Scientist: The target is the FAD assembly factor SdhE from Alphaproteobacteria: MQNIETKRKQLLYRSTHRGCKETDILIGEFAEKYIPSFSLQELLDYERVLEIDDVILYDLICEKISPEDSLVDSKIIKLIINFNRIRINAA

The starting design is a 93-residue minibinder: PPPTDREMAELALELAEFVIRAMGEEAARELAELYEKVRRALEERGEVDIFDVQKLGQLAFRYIRGEGLSEEDRARAMARYRRVMRAFKEAFQ

Predicted complex (target, then binder):
């Protein structure tokens, strides 16, 4: 049985090694901040988000696609969008 | 009751097949390759990898948003995508 800390490490690695530079940056910064505090259910929800196609995920984060039009419509996607809004606005 | 993995796979395969037929296999090569992977797993082995099914629906959606479909075919493809989307949201809400 996999413990939650092993799951956190796996998902953090996957967040920074998707193979697309733009999403690696956007997702990696989110993952470093939020994964340490995620519950197991939040980690599982986040795993589903990481399985989203790179093009679709980038468009979701950049708000070119509404979360309501995505197959994966979870609070995690909305957190990622908000994280990137705050970061962009602060810059 | 929530849809099964098999039911979601069947809806995603129907969507992908429609898009592939409407655009042509060469224009939708990436979709056609994933379609065949999922189809073989389901039809030949009775297996469903739900993440592959998710990717299949998402990739089809990428083609729907792109170039290569008439407005009529895009509307029909989008209707099929909404059925897939509803199934996923019911299963994973």
């Amino acid at each position: 049985m996999q413990n939650i800390e092993t799951k956190r490490k796996q998902l953090l690695y996957r967040s920074t090694h998707r193979g697309c530079k733009e999403t690696d940056i956007l997702i990696g910064e989110f993952a470093e901040k939020y994964i340490p505090s995620f519950s197991l259910q939040e980690l599982l929800d986040y795993e589903r988000v990481l399985e989203i196609d790179d093009v679709i995920l980038y468009d979701l984060i950049c708000e070119k696609i509404s979360p309501e039009d995505s197959l994966v419509d979870s609070k995690i996607i909305k957190l990622i969008i908000n994280f990137n809004r705050i970061r962009i606005n602060a810059a | 009751p929530p849809p099964t993995d098999r039911e979601m796979a069947e809806l995603a395969l129907e969507l992908a097949e429609f898009v592939i037929r409407a655009m042509g296999e060469e224009a939708a090569r990436e979709l056609a390759e994933l379609y065949e992977k999922v189809r073989r797993a389901l039809e030949e082995r009775g297996e469903v990898d739900i993440f592959d099914v998710q990717k299949l629906g998402q990739l089809a959606f990428r083609y729907i948003r792109g170039e290569g479909l008439s407005e009529e075919d895009r509307a029909r493809a989008m209707a099929r995508y909404r059925r897939v989307m509803r199934a996923f949201k019911e299963a994973f809400q």

Where do they meet?

Colleague: Binder helices 3 and 4 cover the target's nonpolar Ile52, Ile56, Ile65, Leu71 and Val72, along with its Arg48 and acidic residues including Glu51, Asp53, Asp59 and Asp69. All structures and outcomes here are computed, so experiments might show something different.

Scientist: Does the binder variant with Val84 to Thr and Phe92 to Arg bind less or more avidly?

Colleague: Less avidly, by prediction. Binder Val84 originally touches target Leu71, and binder Phe92 lies against target Arg48. The mutations add polarity beside a leucine and positive charge beside an arginine, both plausibly unfavorable, but the variant has no reliable pose.

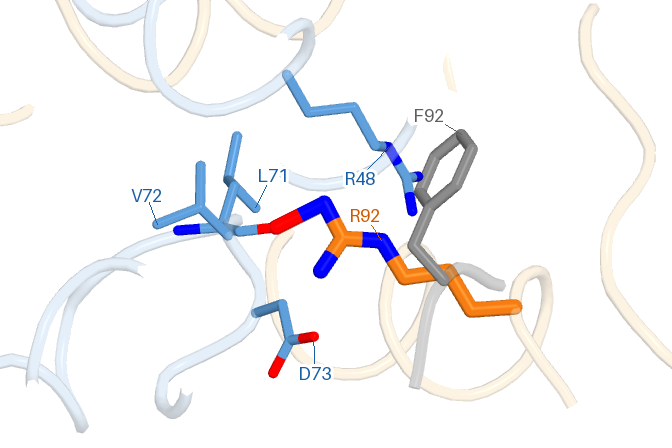
Phe92 to Arg near target Arg48 and Val72, with the old side chain gray, the new one orange and target residues blue. These views use one predicted model apiece and draw its polar contacts as dashes; the text counts only contacts that most of the models share.

Scientist: Does Gln54 to Ala with Phe61 to Arg hurt or help?

Colleague: It is predicted to hurt. Binder Gln54 hydrogen-bonds to the backbone of target Arg48, while binder Phe61 covers target Ile56 and Ile65. The new contacts are uncertain, but alanine cannot make that bond, and arginine probably suits the isoleucines poorly.

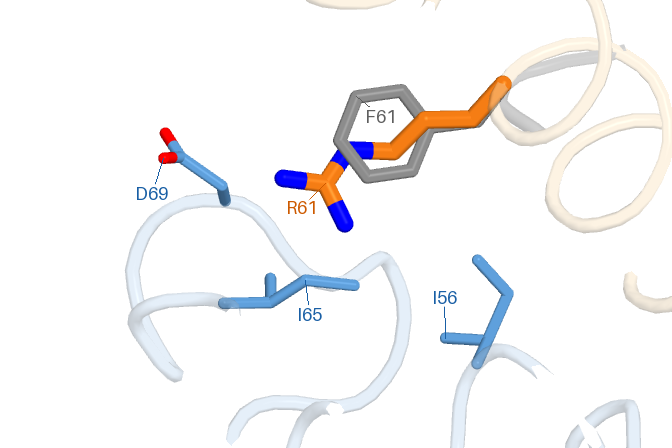
Phe61 to Arg, overlaid on the parent pose, near target Ile56 and Ile65.

Scientist: How would Phe51 to Tyr with Gln58 to Arg change the interaction?

Colleague: It would be expected to weaken it. Binder Phe51 rests on target Arg48 and Glu51. Binder Gln58 fits against target Ile52 and Leu71 and hydrogen-bonds to the Asp53 backbone. Arginine may be too long to do likewise, though no dependable pose emerges.

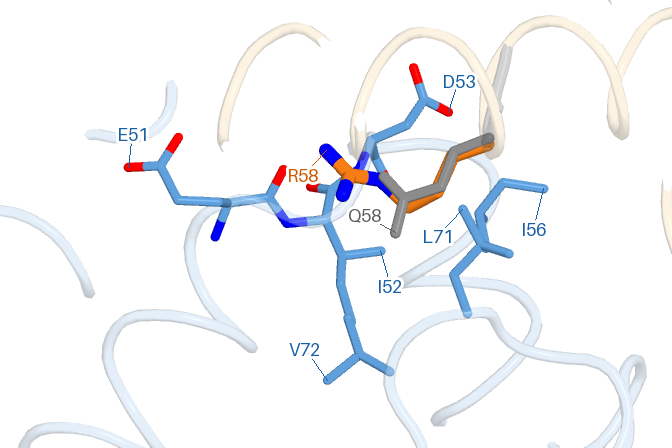
Gln58 to Arg, overlaid on the parent pose, near target Ile52, Asp53 and Leu71.

Scientist: What do Phe51 to Trp and Gln58 to Lys do to the strength of the complex?

Colleague: They weaken it in the model, leaving the binder's placement uncertain. A positive charge near target Asp53 looks attractive, but may not replace the glutamine amide's bond to the backbone. The larger ring could also be responsible.

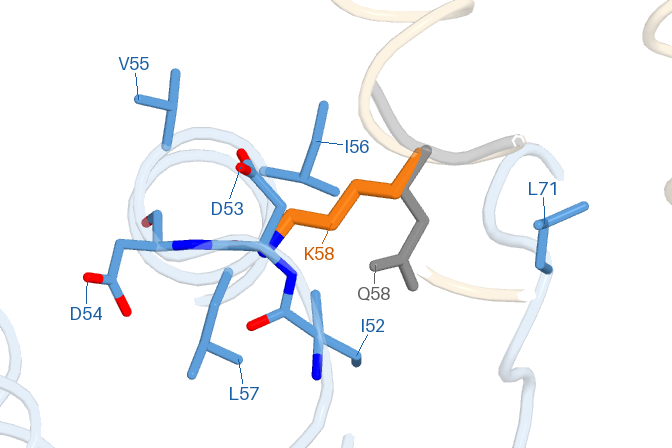
Gln58 to Lys, overlaid on the parent pose, near target Ile52, Asp53 and Ile56.

Scientist: What happens to binding with Gln54 to Lys and Arg62 to Tyr?

Colleague: Predicted binding goes down. Binder Arg62 forms a salt bridge with target Asp53, which tyrosine cannot keep, and the lysine would sit near the target's positive Arg48. Either could matter, but the new geometry is unresolved.

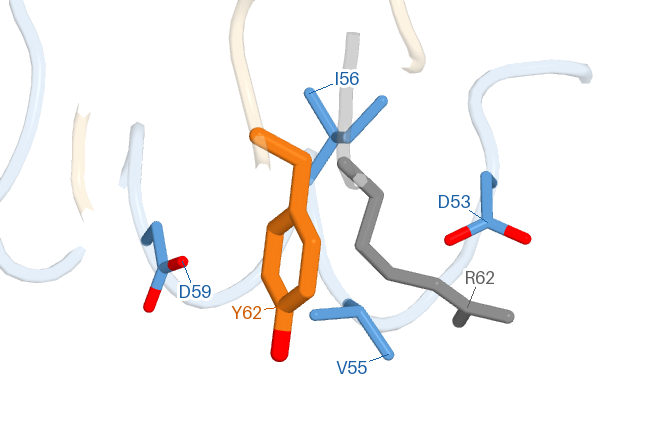
Arg62 to Tyr near target Asp53 and Val55.

Scientist: Is binding less or more avid with Gln54 to Asn and Phe92 to Gln?

Colleague: Less avid, the model suggests. Both original residues contact target Arg48. Asparagine has less reach and glutamine lacks the ring's flat surface, possible explanations with no trustworthy pose to support them.

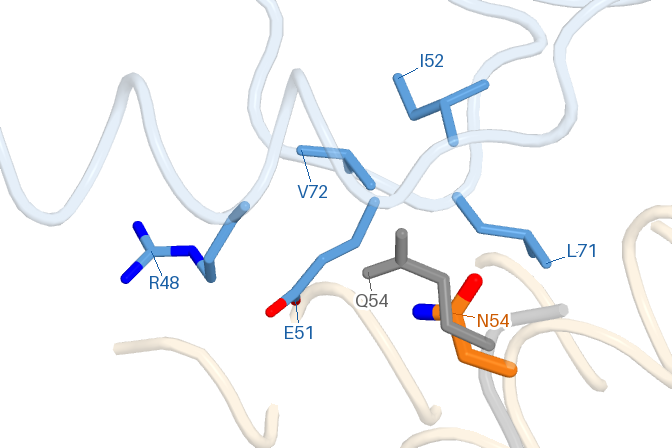
Gln54 to Asn near target Arg48 and Val72.

Scientist: Tell me whether Phe51 to Leu with Met85 to Phe hurts or helps.

Colleague: It hurts predicted binding. Binder Met85 lies along the target loop at Asp69, Ser70 and Leu71, where a rigid ring may crowd. Leucine also offers target Arg48 and Glu51 less surface. How this variant docks is unclear.

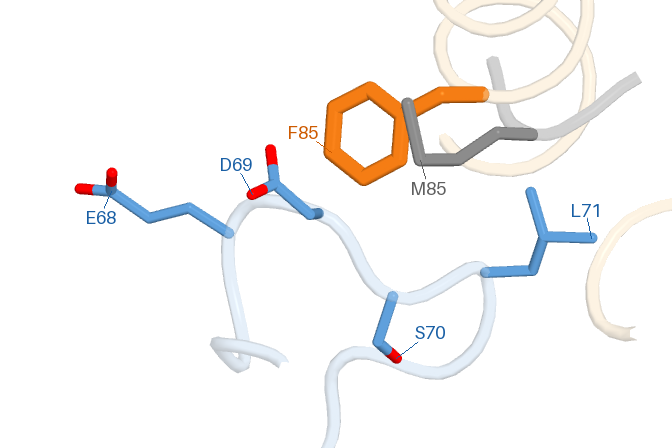
Met85 to Phe near target Asp69, Ser70 and Leu71.

Scientist: How would Tyr81 to Phe with Lys89 to Arg alter the interaction?

Colleague: It would weaken it, by prediction, with no settled pose. Binder Tyr81 and Lys89 hydrogen-bond to the target backbone at Asp69 and Glu68, respectively, and the lysine pairs with target Asp73. Removing the hydroxyl and reshaping the charged group may disturb these bonds.

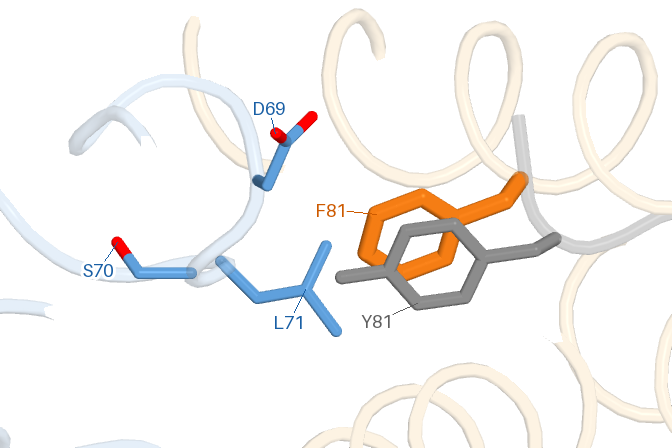
Tyr81 to Phe near target Asp69 and Leu71.

Scientist: What do Gln54 to Asn and Phe61 to Gln do to the complex?

Colleague: They are computed to weaken it. The arrangement is uncertain, but a polar side chain again replaces the ring covering target Ile56 and Ile65. Its effect cannot be separated from the asparagine's. The starting design remains the parent sequence.

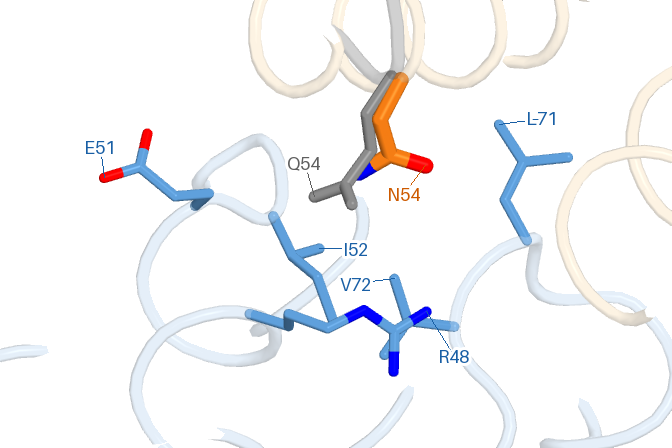
Gln54 to Asn, overlaid on the parent pose, near target Arg48 and Val72.

Scientist: What happens to binding with Leu34 to Met and Phe92 to Trp?

Colleague: Predicted binding goes up sharply, and both mutations enter the parent sequence. Binder Trp92 still lies against target Arg48 and adds a backbone hydrogen bond to it, although the salt bridge from binder Lys55 to target Glu51 disappears. The broader ring may suit arginine's flat charged group. Binder Met34, in helix 2, has no consistent target contact but could contribute indirectly.

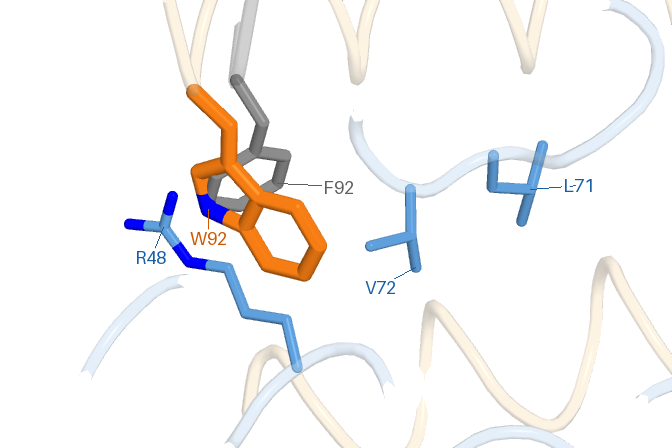
Phe92 to Trp near target Arg48, Leu71 and Val72.

Scientist: Does the variant with Gln54 to Phe and Met85 to Ala bind less or more avidly than that parent?

Colleague: More avidly in the model, so both are kept. Binder Phe54 trades a hydrogen bond for packing against target Glu51, Ile52, Leu71 and Val72, plausibly burying more nonpolar surface. Binder Ala85 touches only target Leu71 and may give the loop room. Binder Gln58 also gains a bond to the backbone of target Glu51, and binder Met78 reaches target Asp69.

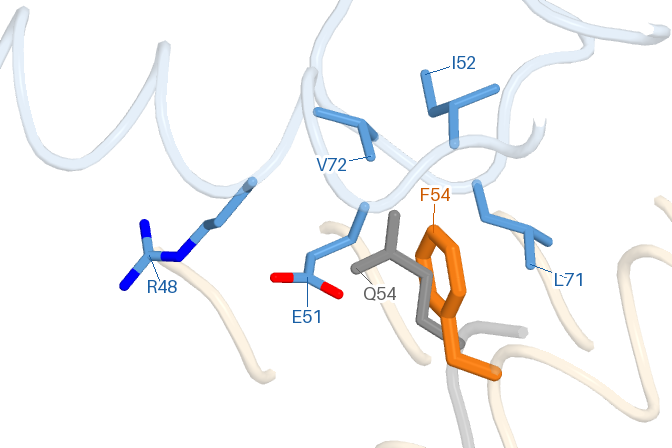
Gln54 to Phe near target Glu51, Ile52, Leu71 and Val72.

Scientist: Does Phe54 to Gln with Trp92 to Phe hurt or help?

Colleague: It hurts predicted binding greatly. The glutamine only grazes the patch the ring covered, and binder Phe92 lacks the backbone bond to target Arg48. This suggests that one or both of the parent's aromatics matter, since binder Met34 and Ala85 are still present.

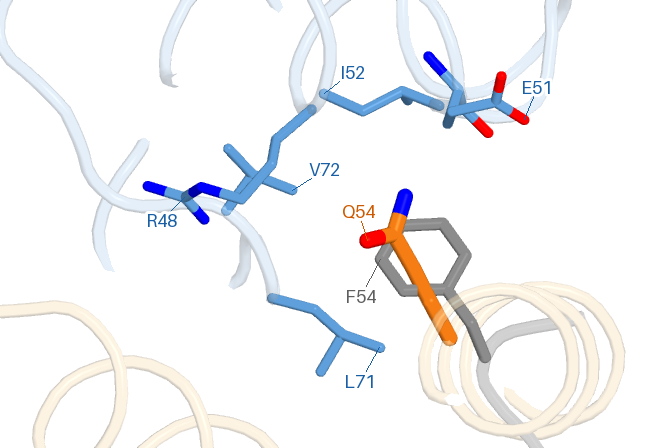
Phe54 to Gln near target Ile52, Leu71 and Val72.

Scientist: How would Met78 to Tyr with Trp92 to Phe change the interaction?

Colleague: It would be expected to weaken it severely. Binder Tyr78 gains a hydrogen bond to target Asp69, but binder Phe92 hardly reaches target Arg48. Two large setbacks share the loss of tryptophan, which implicates it without isolating it.

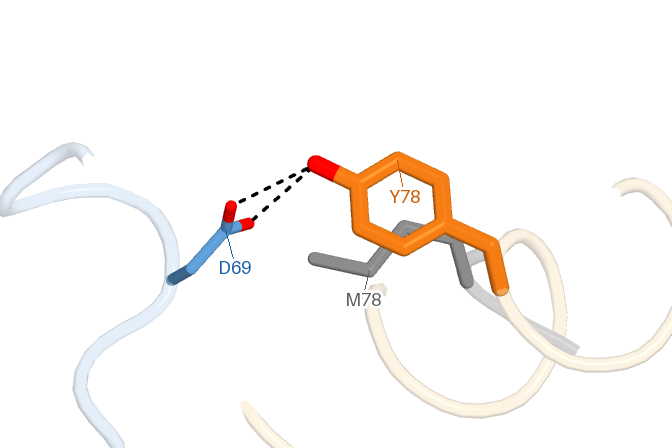
Met78 to Tyr beside target Asp69.

Scientist: What do Phe54 to Ala and Gln58 to Arg do to the complex's strength?

Colleague: They lower it in the prediction, and the binder shifts. Alanine retains only target Leu71 from the ring's patch. Arginine bonds to the target backbone at Ser70 instead of Glu51 and Asp53, apparently too little compensation.

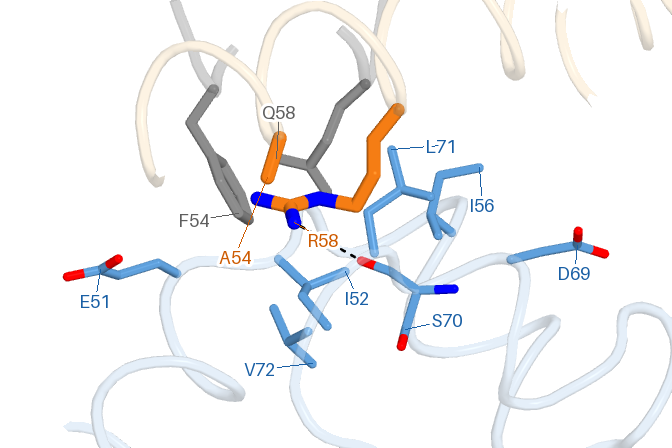
Gln58 to Arg and Phe54 to Ala near target Ile52, Ser70 and Leu71.

Scientist: What happens to binding with Gly57 to Leu and Arg65 to Glu?

Colleague: Computed binding falls steeply, and no credible pose remains. Binder Arg65 pairs with target Asp59, so glutamate probably turns attraction into repulsion. Leucine may also overfill the space between binder Gly57 and target Leu71.

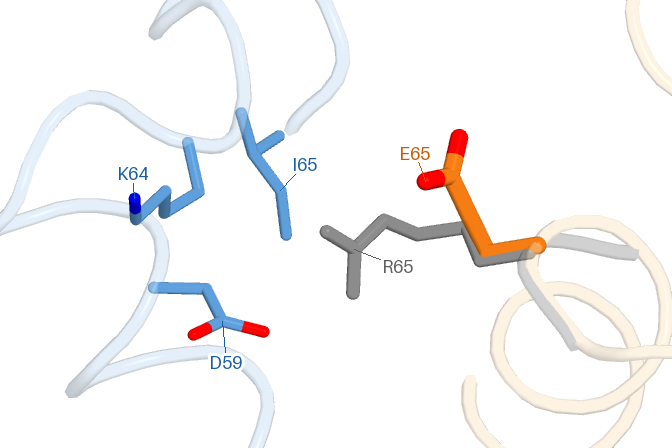
Arg65 to Glu, overlaid on the parent pose, near target Asp59 and Ile65.

Scientist: Is binding less or more avid with Met8 to Ile and Gly57 to Ala?

Colleague: More avid, by prediction, and both join the parent sequence. Binder Ala57 rests against target Leu71, which glycine scarcely reached. Its methyl may fill a small gap and steady the helix. Binder Ile8, in helix 1, makes no lasting target contact, so contacts cannot explain any share it has.

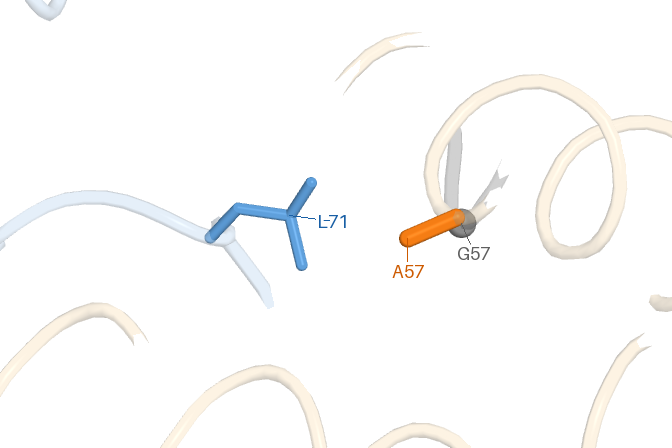
Gly57 to Ala beside target Leu71.

Scientist: Does Met78 to Ile with Ala85 to Gly hurt or help?

Colleague: Neither, as modelled, so the parent sequence stays. Binder Ile78 loses steady contact with target Asp69, and binder Gly85 only brushes target Leu71. Those two contacts therefore seem dispensable.

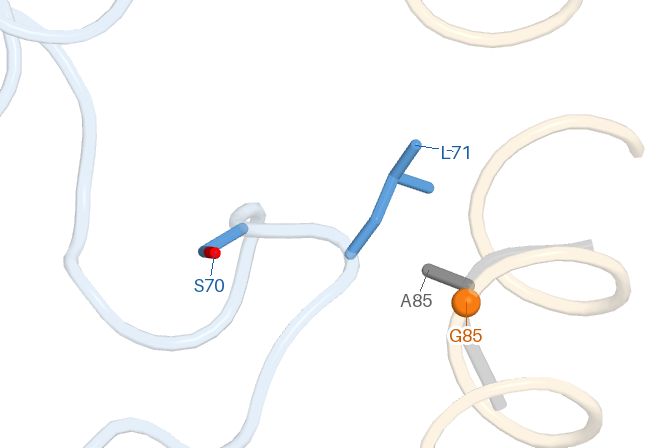
Ala85 to Gly near target Ser70 and Leu71.

Scientist: How would Arg65 to Leu with Gln93 to Asp change the interaction?

Colleague: It is predicted to weaken it. Leucine still touches target Ile65 but gives up the Asp59 salt bridge, and binder Phe88 loses contact with target Leu71. Binder residue 93 only skims target Arg48 either way, making the lost arginine the likelier cause.

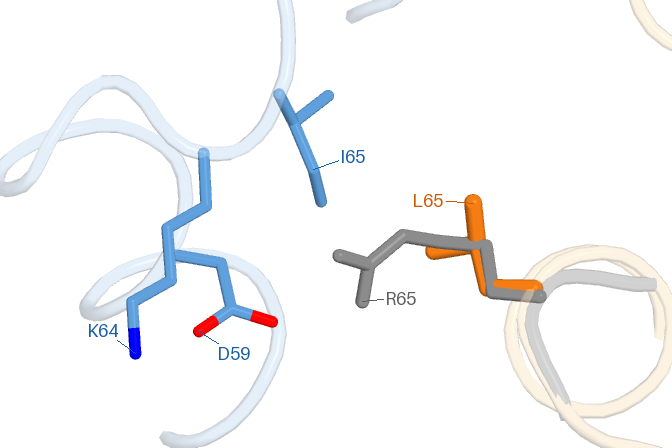
Arg65 to Leu near target Asp59 and Ile65.

Scientist: Which design is best overall?

Colleague: The one carrying Met8 to Ile, Leu34 to Met, Gln54 to Phe, Gly57 to Ala, Met85 to Ala and Phe92 to Trp. It is predicted to bind far better than the start, with a confidently modelled interface. Its sequence is: PPPTDREIAELALELAEFVIRAMGEEAARELAEMYEKVRRALEERGEVDIFDVFKLAQLAFRYIRGEGLSEEDRARAMARYRRVARAFKEAWQ

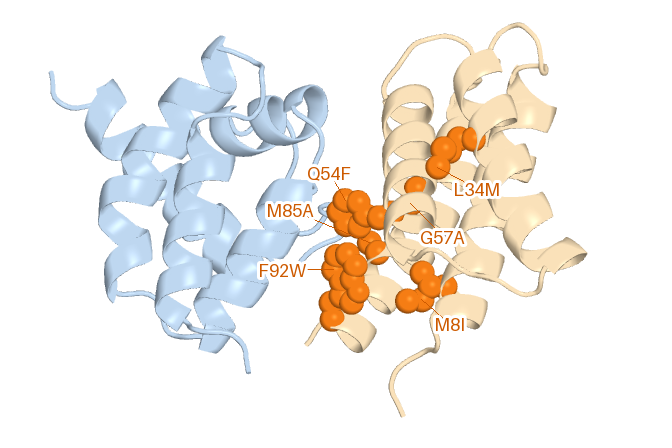
The final complex, with the target pale blue, the binder pale orange and the changed side chains as orange spheres.

Scientist: What does this target want from a binder?

Colleague: The predictions favor nonpolar cover around target Leu71, supplied by binder Phe54, Tyr81 and Phe88, with small residues at 57 and 85. They also favor binder Trp92 against target Arg48, binder Phe51 against target Glu51, and binder Phe61 over target Ile56 and Ile65.

Among polar contacts, they favor binder Gln58 bonding to the target backbone at Glu51 and Asp53, and binder Arg65 pairing with target Asp59. In the best design, binder Tyr81 and Lys89 also bond to the target loop's backbone, and binder Arg82 pairs with target Asp69.

Because the mutations come in pairs, individual preferences are inferences. Still, the predictions argue against shrinking the binder's rings at 54 and 92, polar residues at 61, positive charge at 58, losing it at 65, and bulk at 57 or 85.